Tuning a minibinder against a Pithovirus 3'-5' exonuclease

The target is a 3'-5' exonuclease from Pithoviruses, possibly a single domain of the protein. The binding site spans helices, strands and loops, including the chain's C-terminal tail. All structures and outcomes here are computed predictions, and none comes from an experiment.

Target sequence: MQHLVLDDQVDVYYLCDFEEAENAFSQLFASKPNLLGLSTETTVGQEKESLLQLAMDNVVYIYPILNLSSCLPPSLKKILNSPNIIKSGVNIEADALSLNKNYSLNLRGVLDLQKVALAMGYKDTSLLYLVKHWNLPLGNKESVKKHIYKITWHKQLSDKHLEYAARDAYLSLQLAKKMLVRVD

Starting binder, 94 residues: SEEEEKSKKLIKKLEKYAKKNKEIKEQFSEIKKLPGGINFFAHLRALELKAKVVEGIKLTKENKNKLKAYLVFFKAFGLPEQKKVIEEIEKILK

Each mutant is made from the working design, the best sequence so far, and compared with it.

What does Ile38Glu do in the binder's third helix? It is predicted to be deleterious. Ile38 rests against target Leu35 and Val181 and makes a backbone hydrogen bond to target Asn34. Glutamate keeps only Leu35 of these and reaches target Leu180 as the binder shifts. A charged group is probably a poor substitute for hydrocarbon among these nonpolar side chains.

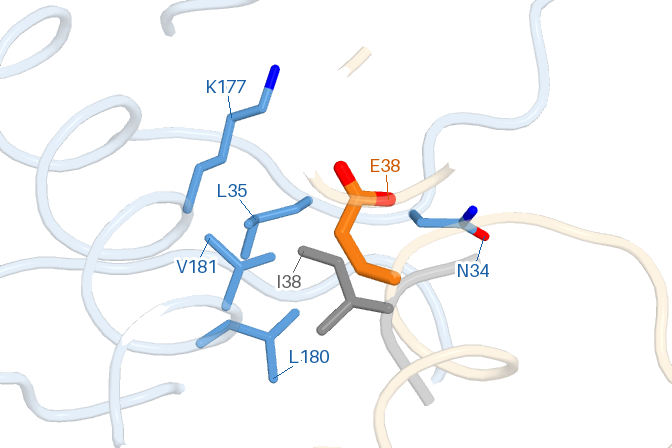
Ile38Glu near target Asn34, Leu35, Leu180 and Val181, with the old side chain gray, the new one orange and target residues blue. These views use one predicted model apiece and draw its polar contacts as dashes; only those that persist from model to model count as bonds in the text.

How does Val72Met fare in the binder's fourth helix? This mutation is also predicted to be deleterious. Both side chains touch target Lys115 and Val116, while binder Phe73 loses its contact with target Leu111. Methionine reaches no new partner, but these small differences do not clearly explain the result.

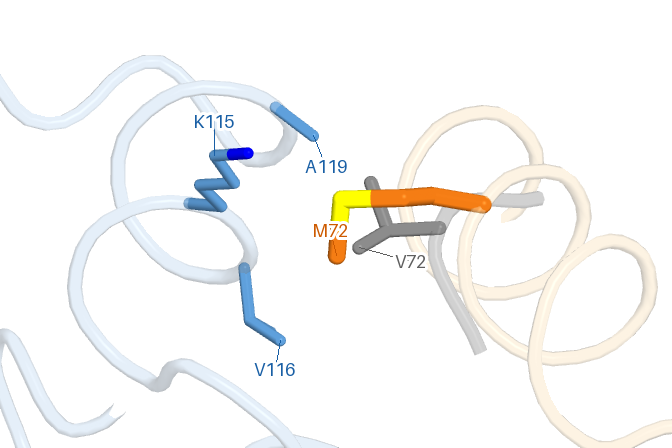
Val72Met beside target Lys115, Val116 and Ala119.

What follows from Ile38Arg? The prediction is strongly deleterious. Arginine gives up the isoleucine's partners for target Lys177 and Leu180, the binder moves, and its Phe41 separates from target Val181 and Val183. Since either charge displaces the binder, position 38 probably needs a nonpolar side chain.

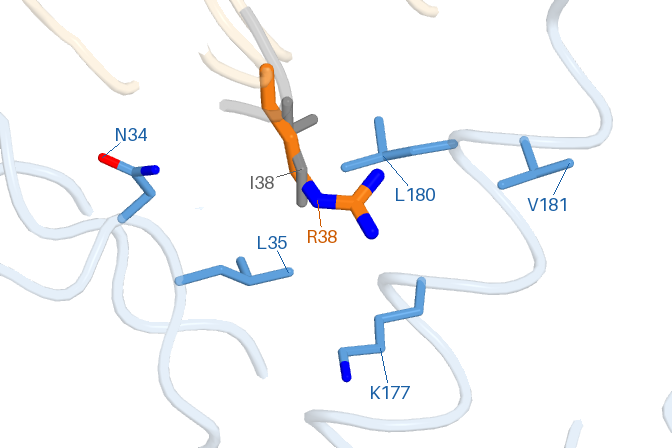
Ile38Arg with target Asn34, Leu35, Lys177, Leu180 and Val181.

What is the effect of Ala69Met, in the fourth helix? It is predicted to be strongly deleterious. Alanine touches only target Met120, and methionine adds target Val116 and Leu180. Elsewhere, however, binder Ile38 loses target Asn34 and Val181, and binder Lys66 loses a hydrogen bond to the backbone of target Lys178. The extra bulk may wedge the surfaces apart.

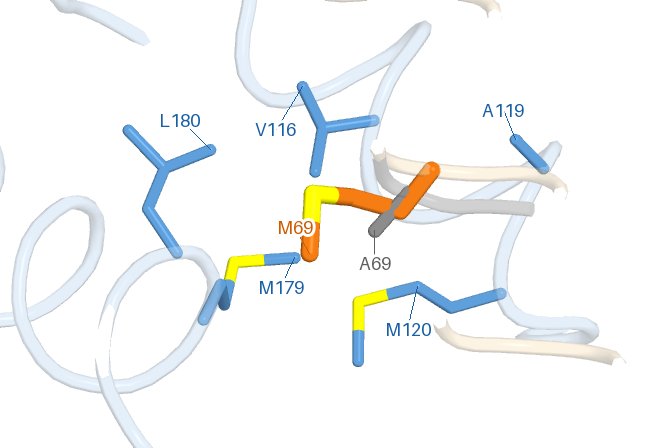
Ala69Met among target Val116, Met120 and Leu180.

How does Lys68Arg compare with the working design? The exchange is predicted to be neutral, and lysine stays. Either residue lies against target Ala119, although binder Phe41 loses target Val183 in the mutant. The two long, positive side chains appear to do much the same job.

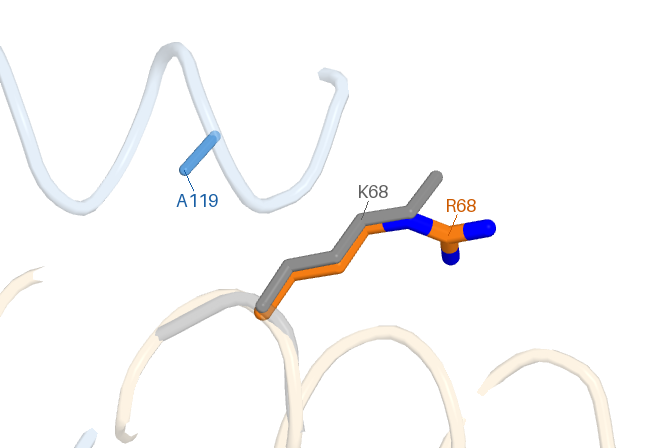
Lys68Arg next to target Ala119.

What happens with Gly37Tyr/Asn65Leu/Val72Gln? Together these mutations are predicted to be strongly deleterious. Beforehand, the binder's loop residue Gly37 grazes target Asn34, Asn65 hydrogen-bonds to the backbone of target Met120, and Val72 meets target Lys115 and Val116. The mutant cannot be placed reliably on the target, so it offers no contacts to compare. Lost loop flexibility or the missing hydrogen bond could matter, but no single mutation can be blamed.

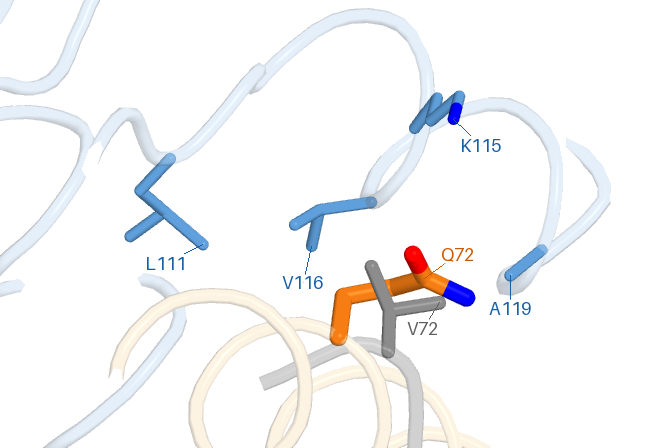
Val72Gln with target Leu111, Lys115, Val116 and Ala119.

And Ala69Lys/Tyr70Phe/Phe73Trp, all in the fourth helix? This set is also predicted to be strongly deleterious, and its position on the target is uncertain. In the working design, Ala69 touches target Met120, Tyr70 hydrogen-bonds to the backbone of target Leu180, and Phe73 nestles against target Ile86, Leu111 and Leu180. The mutant brings charge and bulk to this nonpolar surface and removes the tyrosine hydroxyl, any of which could be responsible.

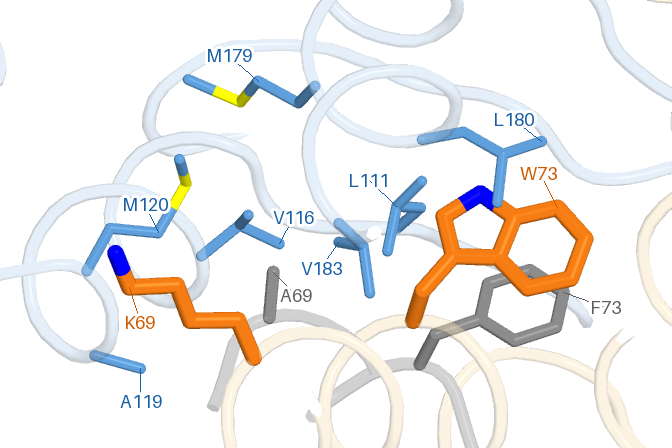
Phe73Trp and Ala69Lys near target Leu111, Val116, Met120 and Leu180.

What comes of Asn65Met/Lys66Glu/Lys68Val? The combination is predicted to be beneficial and becomes the working design. Met65 gives up the asparagine's hydrogen bond but lies against target Met120 and Tyr122, which suit a flexible nonpolar chain. Glu66 trades the lysine's hydrogen bonds to the backbone of target Lys178, Met179 and Arg182 for a salt bridge with Arg182. Val68 keeps the contact with target Ala119. Binder Lys6 also gains a hydrogen bond to the backbone of target Val181. This mutant alone cannot show which mutation helps.

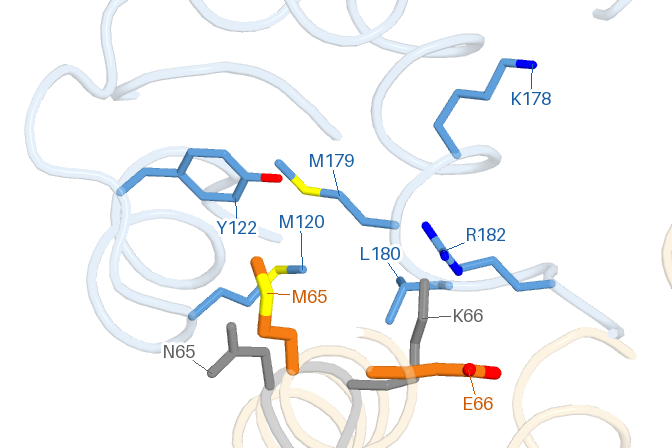
Lys66Glu and Asn65Met with target Met120, Tyr122, Lys178, Met179 and Arg182.

How does Ala69Leu fare on this new background? It is predicted to be strongly deleterious. Leucine keeps target Met120 and adds Val116, Met179 and Leu180, but binder Tyr70 no longer rests against Leu180, and binder Asn63 loses its hydrogen bond to target Asp184. As with methionine, local contacts come at the expense of others, suggesting room for only a small residue.

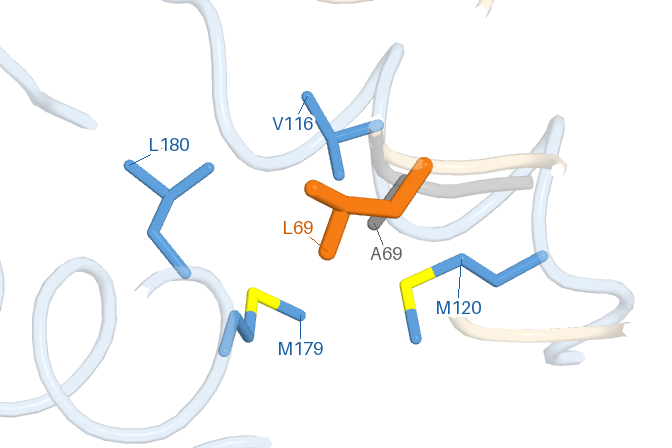
Ala69Leu among target Val116, Met120, Met179 and Leu180.

What about Val68Lys, which restores the starting residue? The reversal is predicted to be beneficial and is carried forward. Both residues touch target Ala119, and binder Ile38 gains a contact with target Asn34, which hardly explains the difference. Lysine, like arginine, may suit a partly exposed helical position better than branched valine does. The earlier gain therefore seems to come from position 65, position 66 or both.

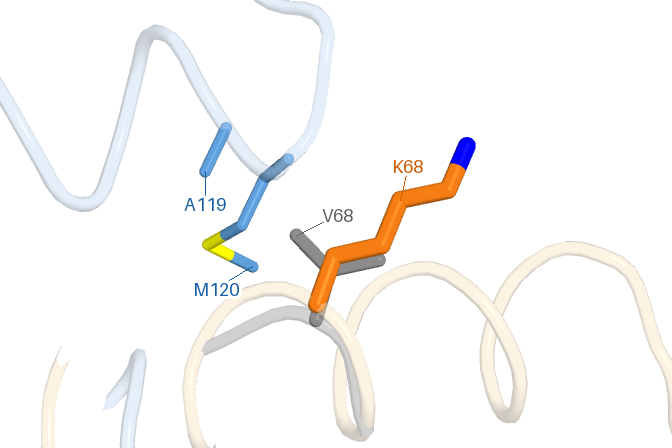
Val68Lys beside target Ala119 and Met120.

What does Phe41Trp do in the third helix? The prediction is deleterious. Phenylalanine lies along the target from Leu180 to Val183. Tryptophan keeps most of this, exchanging the nonpolar contact with Leu180 for a hydrogen bond to its backbone, and binder Glu3 gains a salt bridge with target Lys177. Yet binder Leu10 loses target Val183 and binder Phe73 loses target Leu111, so the larger ring may disturb the surrounding fit.

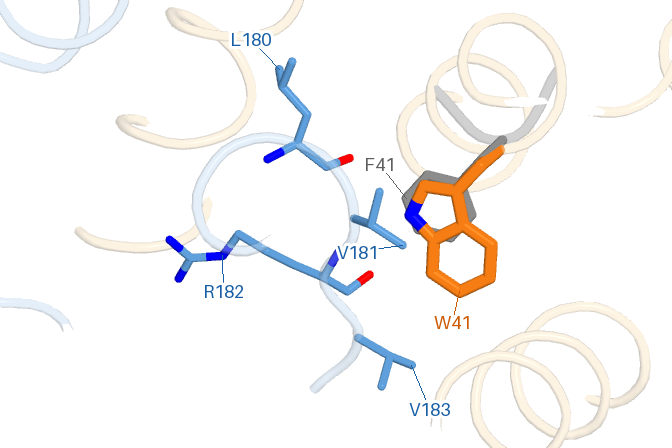
Phe41Trp against target Leu180, Val181, Arg182 and Val183.

What is the result of Glu66Met? It is predicted to be beneficial and joins the working design. Glutamate pairs with target Arg182 but also sits near the like charge of target Asp184. Methionine lies against Arg182 and target Leu180, while binder Glu62 takes over the salt bridge and binder Asn39 gains a backbone hydrogen bond to target Asn34. Less repulsion and a nonpolar contact plausibly outweigh the losses, which include the contact of binder Met65 with target Tyr122.

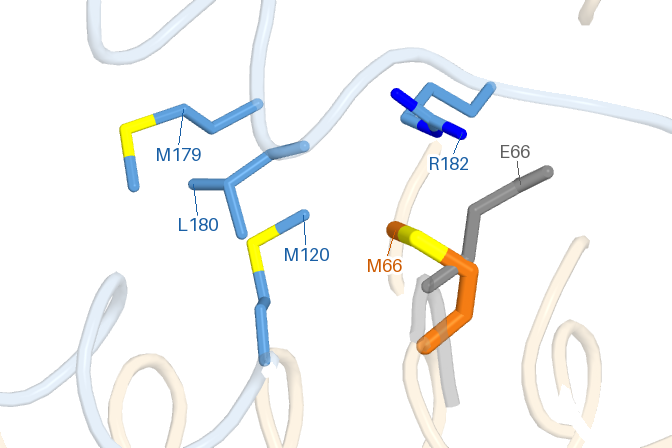
Glu66Met with target Met120, Met179, Leu180 and Arg182.

How does Glu3Tyr/Ala69Trp/Phe77Met turn out? This mutant is predicted to be strongly deleterious. Tyr3 keeps target Val181 and adds Leu180, and Met77 keeps the phenylalanine's partners, target Asn84 and Ile86. Trp69 spreads beyond target Met120 to Leu111, Val116 and Leu180, while binder Ile38 loses target Leu35 and Val181. Crowding at position 69 would match the single mutants there, though its share is not isolated here.

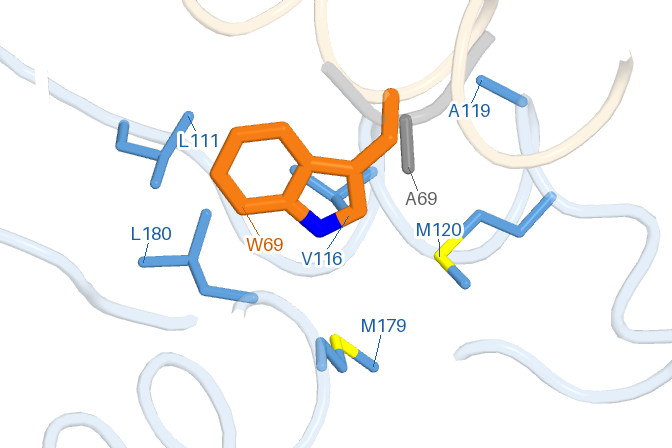
Ala69Trp among target Leu111, Val116, Met120 and Leu180.

What does Val72Glu bring? It is predicted to be neutral, so valine remains. Glutamate keeps target Val116 but loses Lys115, forming no salt bridge with it. Binder Phe73 loses target Leu111, just as with Val72Met, so that loss alone cannot explain why methionine fares worse. The contacts leave the preference at this position unresolved.

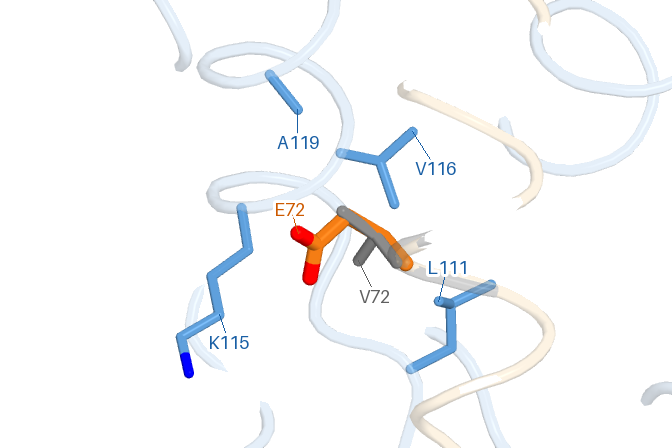
Val72Glu near target Leu111, Lys115, Val116 and Ala119.

What happens with Lys6Trp/Phe41Met/Leu79His? The set is predicted to be strongly deleterious. Lys6, in the binder's first helix, touches target Val181 and Val183 and hydrogen-bonds to the Val181 backbone, whereas tryptophan only brushes target Arg182 and Asp184. Met41 keeps Val181 but loses Arg182 and Val183. In a binder loop, His79 retains target Pro83 and adds a hydrogen bond to target Asn84. A looser hold on the target's tail is the likely cost, although the mutations cannot be judged separately.

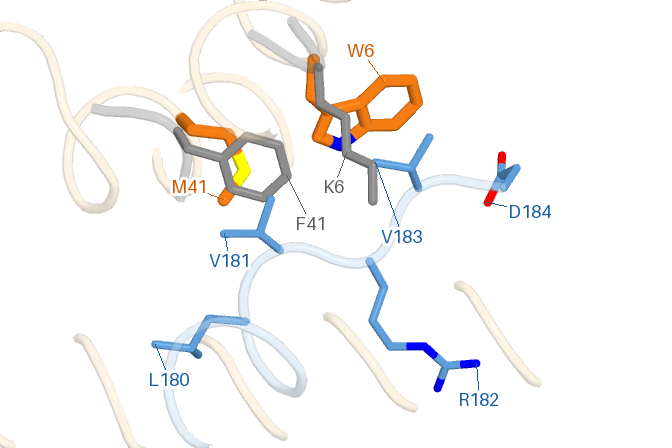
Lys6Trp and Phe41Met along target Leu180, Val181, Arg182, Val183 and Asp184.

The best design overall differs from the start by Asn65Met/Lys66Met, a pair predicted to be strongly beneficial.

Final sequence: SEEEEKSKKLIKKLEKYAKKNKEIKEQFSEIKKLPGGINFFAHLRALELKAKVVEGIKLTKENKMMLKAYLVFFKAFGLPEQKKVIEEIEKILK

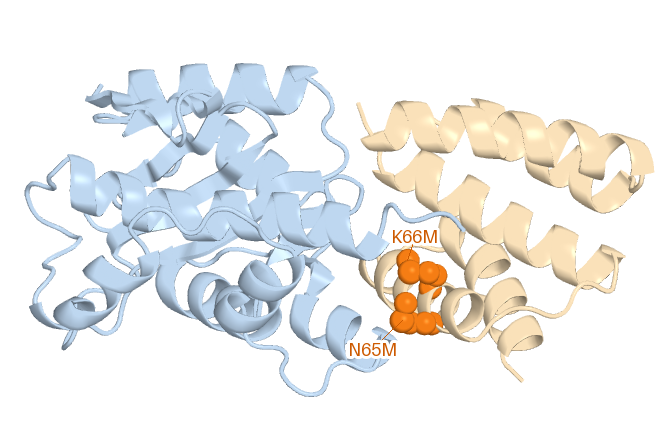
The final complex, with the target pale blue, the binder pale orange and the side chains that differ from the start as orange spheres.

The predictions favor a binder that holds the target's tail while covering the neighboring nonpolar surface. Along the tail, they favor nonpolar Ile38 and the phenyl ring of Phe41 on the binder. In the final model, binder Lys6 and Tyr70 hydrogen-bond to the target backbone, binder Arg45 and Lys52 pair with target Asp184, and binder Glu62 pairs with target Arg182.

On the binder's fourth helix, the predictions favor methionines at 65 and 66, facing target Met120 and Leu180, although Met65 is never assessed alone. They also favor a long positive residue at 68 and a small alanine at 69, while binder Phe73 and Phe77 cover target Leu111 and Ile86. Position 72 accepts valine or glutamate better than methionine. The changes to avoid are a charge at 38, tryptophan at 41 and bulk at 69, where added local contacts come with losses elsewhere in the interface.